# Editing a minibinder against a *Companilactobacillus* flavodoxin-like protein

The binder covered a surface of the *Companilactobacillus* flavodoxin-like domain-containing protein built largely from loops and adjoining helices. Serines and threonines were plentiful there, interspersed with aromatic and aliphatic side chains.

Target sequence: MKTMILYYSWSGTTAQAANLMQKVTDGDLVELKVANGTFSDNINETSDLAKKQRELDDLPTLMNKIPDLKGYDLILIGGPVWSGLVSTPVRSLLEQISEFKGTVIPFYTSVGSDQNYEDDFKKFGGKLKIEKGLRMTSYSSEKEEASKLKNWFNSYKE

Starting binder sequence: GEMEAKKMFKQVMKLLEKNGLKEFVEMFEKSKSDDEFIEVLYEAKAQAEKDLKKDPDNEDIKIIIFEIGHILEAIAMGEIEEPAKLKEMV

In silico complex, binder last:
């Protein structure tokens, strides 16, 4: 199963999850980059900027070219949970890949307020073939987390 | 939420001390404002990332980095209004 992993990480926590996902799936790994200045160096401004982006439908420009998805069976899309919703860079990605015909699975990192994430992801995913996502909110050990991911990935291939 | 962030911070403090990063425990304890606390979060995370490069299999350091990132994200999203209070009542 040819797998692509696309992710956005603001704090680096989603990047840790995505790197572990890559080790387990042997997928291609691509980090989504936003333009400098999309978010402030002032941490306290991040939520307001993201809210304006959603409300004004002015989503961040992704600075990297999304690879040709032809030939991939599965795309894993990683991001942080922002205000219970899909992060704005991941929303930008979903708009760019609307023609993809394979399976899309979200994985997401949060501190526990994430029960609406998958519904929001499906809303913005439109016609994409989106299957049940994976919640990655804890990190007790790399070995333990990798074992959970491997069991999940093997069960999906059925 | 804020209770989960307090538990994460308590764990971060224990792991910092265990892994030779006690200077950051002292810096957190000495911080007096939310801005100072946030700066120590960034500094501790940056040093933990350097340490991980030297010892890539250190699970405690991986946990420190992961949980500080979660705390920073919760602060950024307004889920923690007074970050410096995370050190209280642990």
């Amino acid at each position: 199963m040819k797998t692509m992993i696309l992710y956005y990480s603001w704090s680096g926590t989603t990047a840790q999850a995505a790197n572990l996902m890559q080790k387990v799936t042997d997928g291609d790994l691509v980090e989504l980059k936003v333009a400098n200045g999309t978010f402030s160096d002032n941490i306290n401004e991040t939520s307001d900027l993201a809210k304006k982006q959603r409300e004004l439908d002015d989503l961040p420009t992704l600075m990297n070219k999304i690879p040709d998805l032809k030939g991939y069976d599965l795309i894993l899309i990683g991001g942080p949970v922002w205000s219970g919703l899909v992060s704005t860079p991941v929303r930008s990605l979903l708009e760019q890949i609307s023609e993809f015909k394979g399976t899309v699975i979200p994985f997401y990192t949060s501190v526990g307020s994430d029960q609406n994430y998958e519904d929001d992801f499906k809303k913005f995913g439109g016609k994409l073939k989106i299957e049940k996502g994976l919640r990655m909110t804890s990190y007790s050990s790399e070995k333990e987390e990798a074992s959970k991911l491997k069991n999940w990935f093997n069960s999906y291939k059925e | 939420g804020e209770m989960e962030a307090k538990k994460m911070f308590k764990q971060v403090m224990k792991l910092l001390e265990k892994n030779g990063l006690k200077e950051f425990v002292e810096m957190f304890e000495k911080s007096k404002s939310d801005d100072e606390f946030i700066e120590v979060l960034y500094e501790a995370k940056a040093q933990a990332e350097k340490d991980l490069k030297k010892d890539p299999d250190n699970e405690d350091i991986k946990i420190i980095i992961f949980e500080i990132g979660h705390i920073l994200e919760a602060i950024a999203m307004g889920e923690i209004e007074e970050p410096a209070k995370l050190k209280e009542m642990v």

The 90-residue binder laid its fourth helix across this surface, with additional contacts from helices 1 and 3. All structures and effects on binding described here were computed, not measured. Each mutant was compared with its parent, the best design at that point.

## Gln11→Lys + Glu67→Asp

Neither Gln11 in binder helix 1 nor Glu67 in helix 4 touched the target steadily. The mutant outperformed the starting design in silico and became the parent. Both new residues hydrogen-bonded to target Ser138, and Lys11 also to the Tyr139 backbone, plausibly securing that loop.

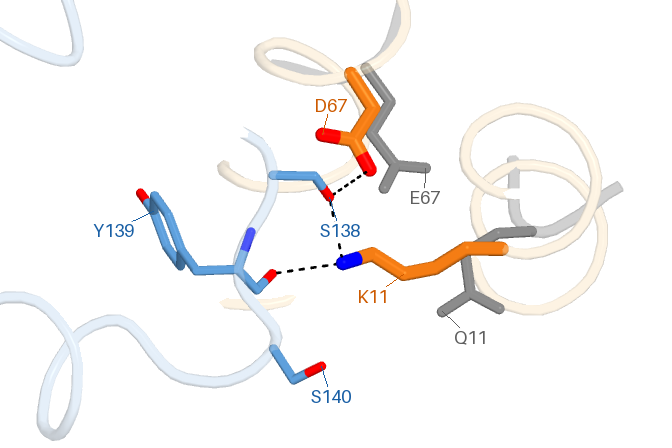
Gln11→Lys + Glu67→Asp beside target Ser138 and Tyr139, with old side chains gray, new ones orange and target residues blue. Throughout, dashed lines are the polar contacts of just the one model drawn; the discussion ignores those that don't recur across predictions.

## Ile63→Leu + Glu73→Ser

In helix 4, Ile63 rested against target Tyr139 and Ser140, while Glu73 contacted target Trp10 and Pro80 and hydrogen-bonded to Ser11 and Trp82. The modelled interaction became much weaker. Leu63 kept only Tyr139, and Ser73 only a bond to Ser11, suggesting that serine was too short to span its site.

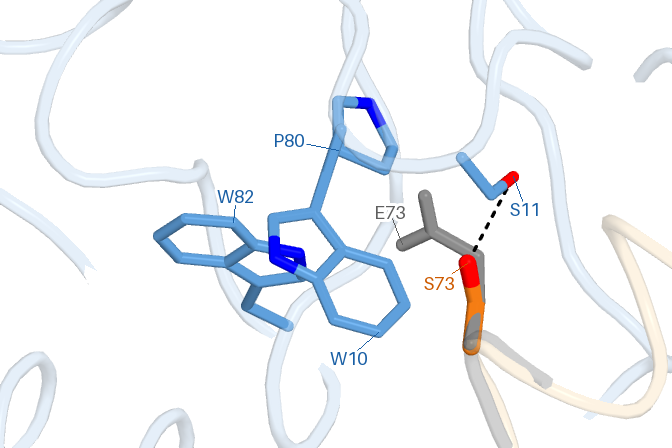
Glu73→Ser among target Trp10, Ser11, Pro80 and Trp82.

## Ile63→Glu + Met77→Lys

Ile63 was next replaced together with Met77, which lay against target Thr46, Ser47 and Trp82. The pair was predicted to be strongly deleterious. No reliable binding arrangement emerged, possibly because both edits put charges where nonpolar side chains had packed.

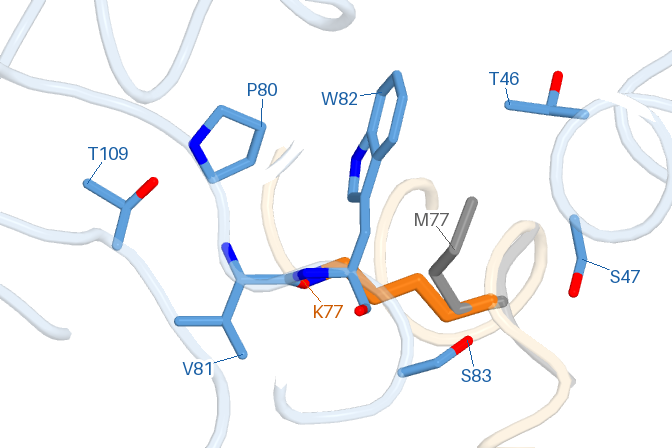
Met77→Lys, overlaid on the parent's pose, near target Thr46, Ser47 and Trp82.

## Met8→Ile

Met8, in helix 1, touched target Val111 and Ser138. Isoleucine came out ahead in the prediction and was carried forward. It touched the same residues, so the benefit may have come from a less flexible side chain filling the same space.

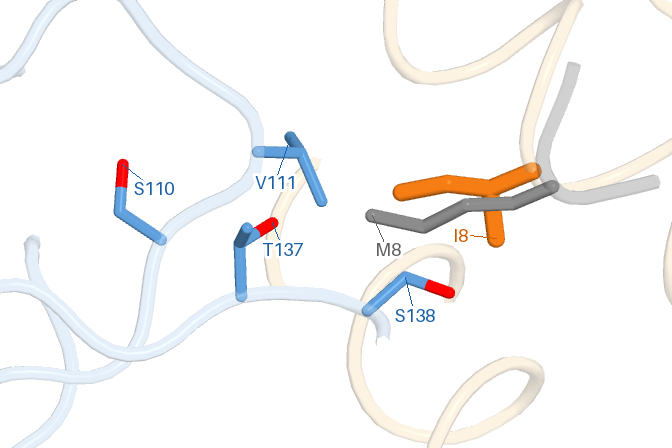
Met8→Ile beside target Val111 and Ser138.

## Gly69→Asn + Ala76→Val

The backbone of Gly69 bonded to target Ser11. Further along helix 4, Ala76 nestled against target Trp10, Ile43 and Thr46 and shared a backbone hydrogen bond with Ser47. The mutant fell far behind in silico. Both positions kept their partners, but binder Leu72 lost target Ile43 and Met77 lost Thr46, as though added bulk had displaced the helix.

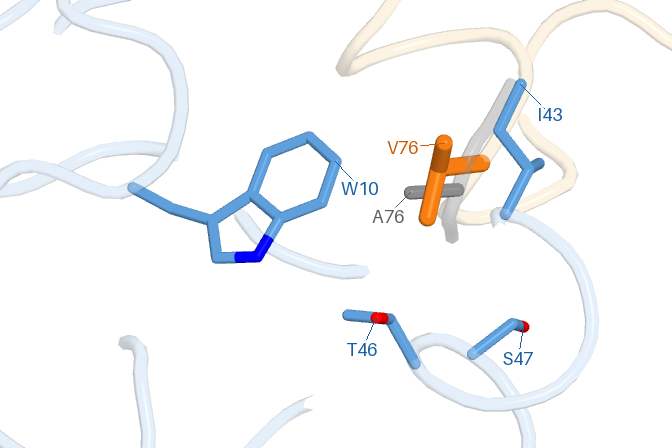
Ala76→Val among target Trp10, Ile43, Thr46 and Ser47.

## Glu73→Ala + Met77→Ile

Glu73 and Met77 both engaged target Trp82, by hydrogen bonding and packing respectively. Their joint replacement was predicted to weaken binding greatly, and the binder could not be placed with confidence. Alanine cannot supply glutamate's side-chain hydrogen bonds, although the branched isoleucine may also have fitted poorly.

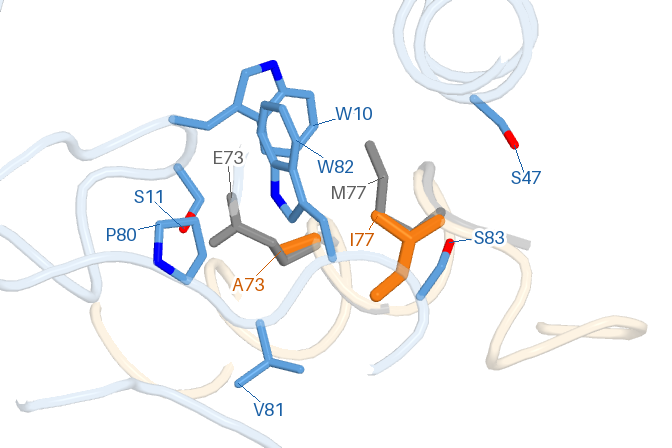
Glu73→Ala + Met77→Ile, overlaid on the parent's pose, near target Ser11, Ser47 and Trp82.

## Ile63→Val

Ile63, still against target Tyr139 and Ser140, was shortened by one carbon. The edit was predicted to be neutral and was not retained. Val63 touched only Tyr139, implying that the Ser140 contact mattered little.

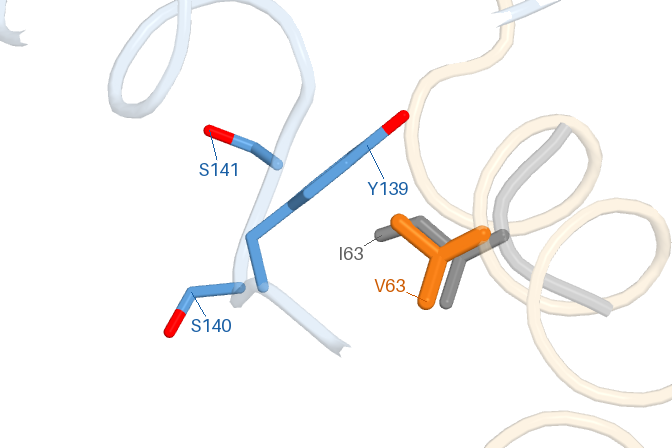
Ile63→Val beside target Tyr139 and Ser140.

## Glu59→Tyr + Lys62→His

Early in helix 4, Glu59 bonded to the backbone of target Glu142, and Lys62 formed a salt bridge with its side chain, though each also lay near a like charge. The mutant underperformed in silico. Tyr59 merely leaned on Glu142, and His62 kept only a backbone bond to target Gln16. The lost polar contacts apparently outweighed any relief from repulsion.

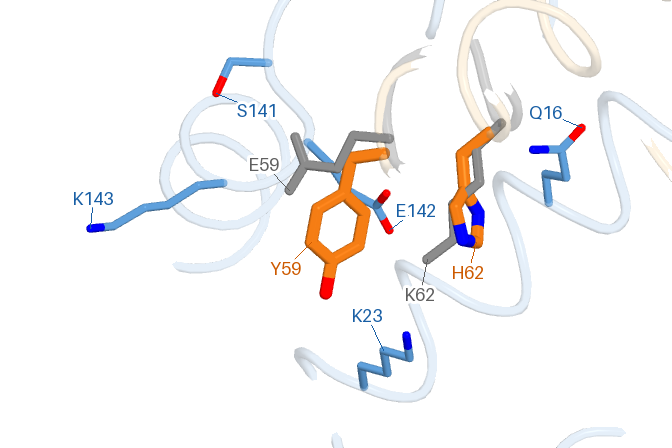
Glu59→Tyr + Lys62→His near target Gln16, Lys23 and Glu142.

## Ala76→Leu

Ala76, tucked against target Trp10, Ile43 and Thr46, was now edited alone. The mutant was predicted to bind more weakly. Leucine added packing with target Ser47 and Trp82, yet binder Leu72 and Met77 again lost Ile43 and Thr46. The larger residue seemed to gain contacts at its neighbours' expense.

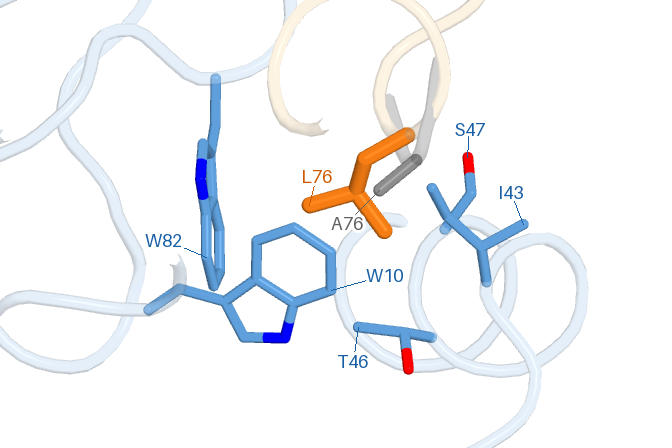
Ala76→Leu among target Trp10, Ile43, Thr46 and Trp82.

## Glu73→Tyr + Ile75→Tyr

Glu73 bridged target Ser11 and Trp82, and nearby Ile75 touched target Ile43. With tyrosine at both positions, the design came out far behind in the prediction. It had no dependable pose, perhaps because an aromatic ring could not substitute for the compact carboxylate.

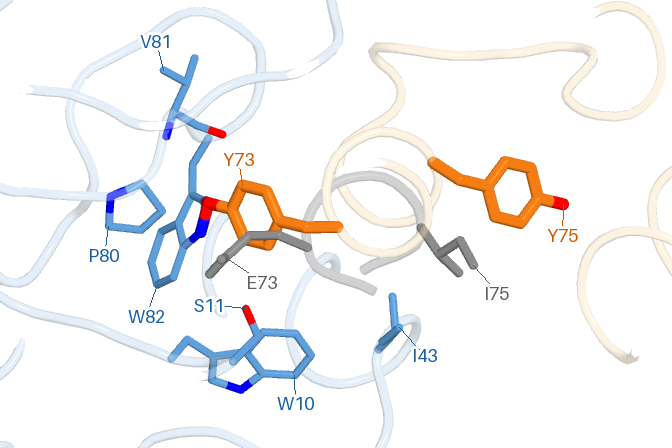
Glu73→Tyr + Ile75→Tyr near target Ser11, Ile43 and Trp82.

## Glu4→Lys + Glu73→Arg

Glu4, in helix 1, contacted target Val111 and Gly112 and formed a salt bridge with Arg135. Reversing its charge along with that of Glu73 made the modelled interaction far weaker. The pose was uncertain, but Lys4 could have repelled Arg135, and arginine's side chain cannot accept hydrogen bonds as glutamate's does.

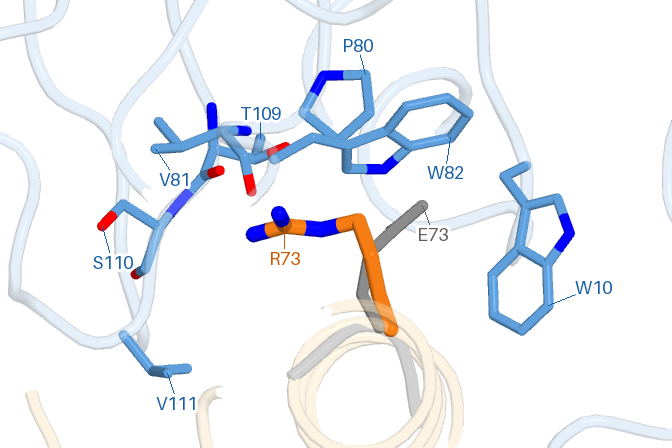
Glu73→Arg, overlaid on the parent's pose, near target Trp10, Pro80 and Trp82.

## Gln47→Glu + His70→Leu

Binder Gln47, in helix 3, had no lasting target contact, whereas His70 in helix 4 sat against target Thr13, Thr109, Ser110, Val111 and Thr137. The pair was predicted to be beneficial, and both edits entered the parent. Leu70 exchanged Val111 for Ser138, while Glu47 stayed off the interface. Leucine may have suited the threonine methyl groups better than histidine did, but neither edit was tested alone.

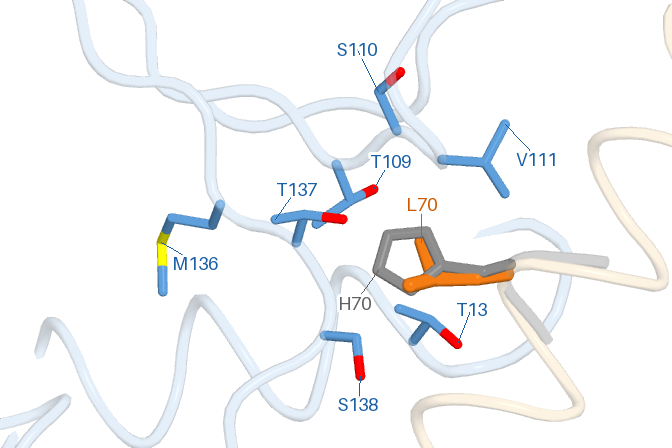
His70→Leu among target Thr13, Thr109, Thr137 and Ser138.

## Leu72→Gln + Ala74→Tyr

In helix 4, Leu72 touched target Ile43, and Ala74 touched target Val111. The mutant finished level with the parent in silico and was set aside. Both replacements kept those partners, suggesting some tolerance of polarity at position 72 and bulk at 74.

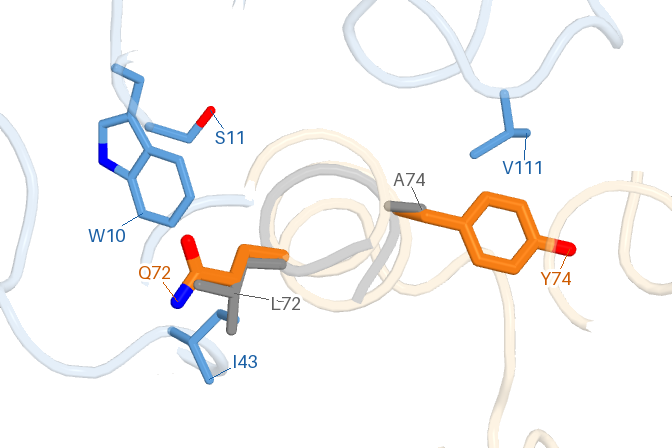
Leu72→Gln + Ala74→Tyr beside target Ile43 and Val111.

## Lys11→Gln

Lys11, bonded to target Ser138 and the Tyr139 backbone, was returned to glutamine. Predicted binding was essentially unchanged, and the parent kept lysine. Gln11 now made the same hydrogen bonds, so the positive charge appeared dispensable.

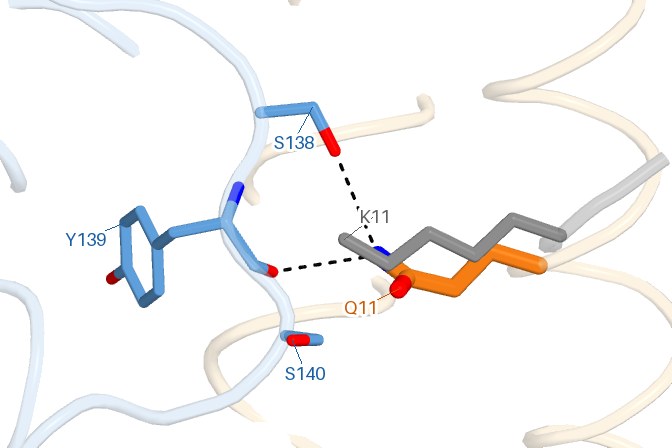
Lys11→Gln beside target Ser138 and Tyr139.

## Ala76→Trp + Glu79→Asn

In this parent Ala76 contacted target Trp10, Ile43 and Ser47, while Glu79, in a binder loop, only grazed the target loops around Ser83 and Ser113. The mutant was predicted to bind far more weakly. Trp76 lost Trp10 and the Ser47 bond and lay on target Ile43 and Asn44, probably too large for alanine's site. Asn79 remained peripheral.

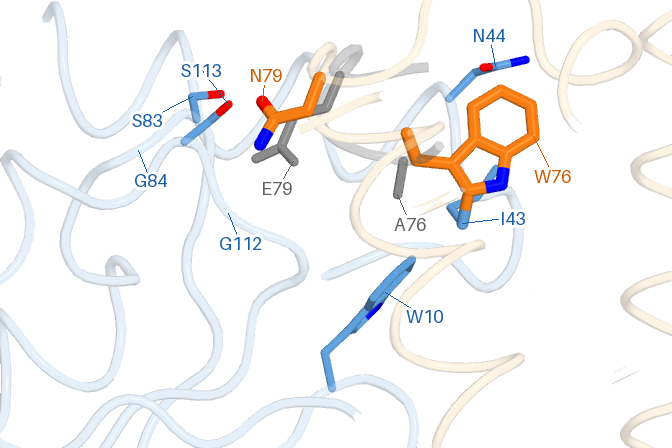
Ala76→Trp + Glu79→Asn near target Trp10, Ile43, Asn44 and Ser113.

## Ala76→Ile + Glu79→Tyr

The same closely packed alanine and peripheral glutamate were replaced by isoleucine and tyrosine. This combination trailed the parent in the prediction. Tyr79 met target Ser83 and Ser113 and bonded to the Gly84 backbone, but Ile76 lost the Ser47 bond. Bulk at position 76 may again have outweighed the new contacts.

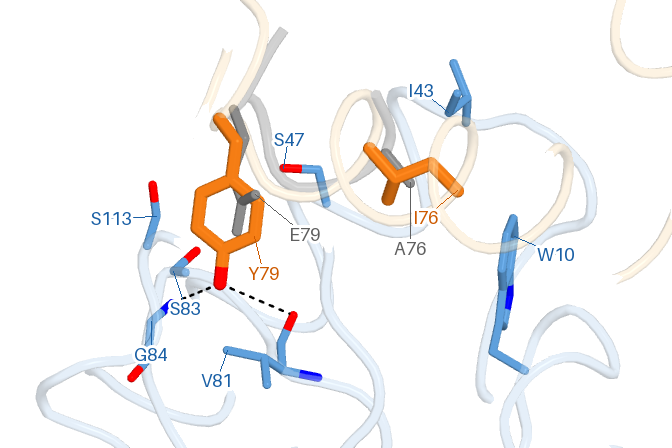
Ala76→Ile + Glu79→Tyr near target Ile43, Ser47, Ser83 and Gly84.

## Ile8→Met + Asp67→Glu

Ile8 touched target Val111 and Ser138, and Asp67 hydrogen-bonded to Ser138. Restoring both starting residues weakened the modelled interaction. Met8 kept only Val111, and Glu67 scarcely touched the Ser138 loop. The shorter aspartate probably positioned its carboxylate better, although methionine's earlier disadvantage could also explain the result.

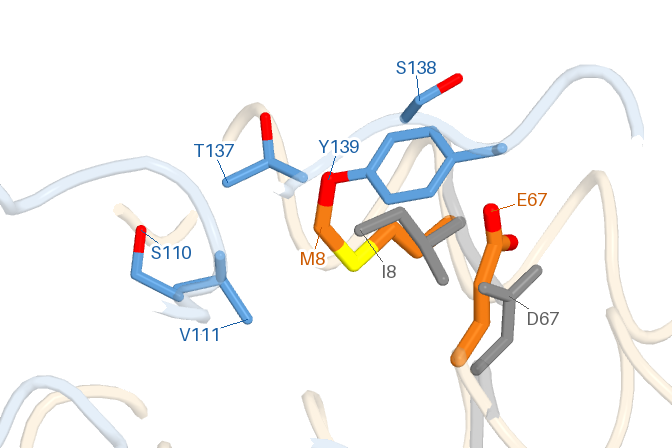
Ile8→Met + Asp67→Glu near target Val111, Ser138 and Tyr139.

## The final design and the target's preferences

The best design carried Met8→Ile + Gln11→Lys + Gln47→Glu + Glu67→Asp + His70→Leu. It far outperformed the starting design in silico, with a confidently predicted interface.

Final binder sequence: GEMEAKKIFKKVMKLLEKNGLKEFVEMFEKSKSDDEFIEVLYEAKAEAEKDLKKDPDNEDIKIIIFDIGLILEAIAMGEIEEPAKLKEMV

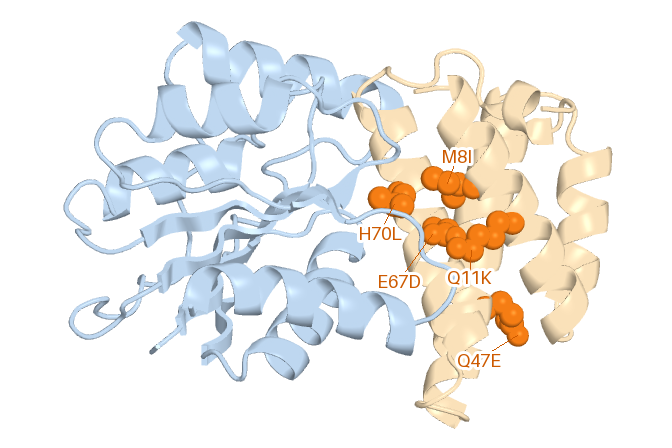
The final complex, with the target pale blue, the binder pale orange and side chains differing from the start as orange spheres.

The predictions favored an interface carried by a closely seated helix 4. Glu73 bonded to target Ser11 and Trp82, a small Ala76 fitted against target Trp10 and Ile43, and Met77 packed beside Trp82. Every mutant lacking Glu73 or Met77 fared far worse, though each included a second edit. Nonpolar Ile63, Leu70 and the unedited Phe66 covered the surface around target Thr13 and Tyr139, while Glu59 and Lys62 supplied polar contacts to target Glu142. Around target Ser138, the models favored isoleucine at binder position 8, probably aspartate at 67, and either lysine or glutamine as a hydrogen-bond donor at 11.

The predictions argued against enlarging Ala76, removing the Glu73 carboxylate, charging positions 63 and 77 together, or giving up the polar contacts with target Glu142. Extra contacts brought no predicted benefit where they came with a poorer fit of the helix.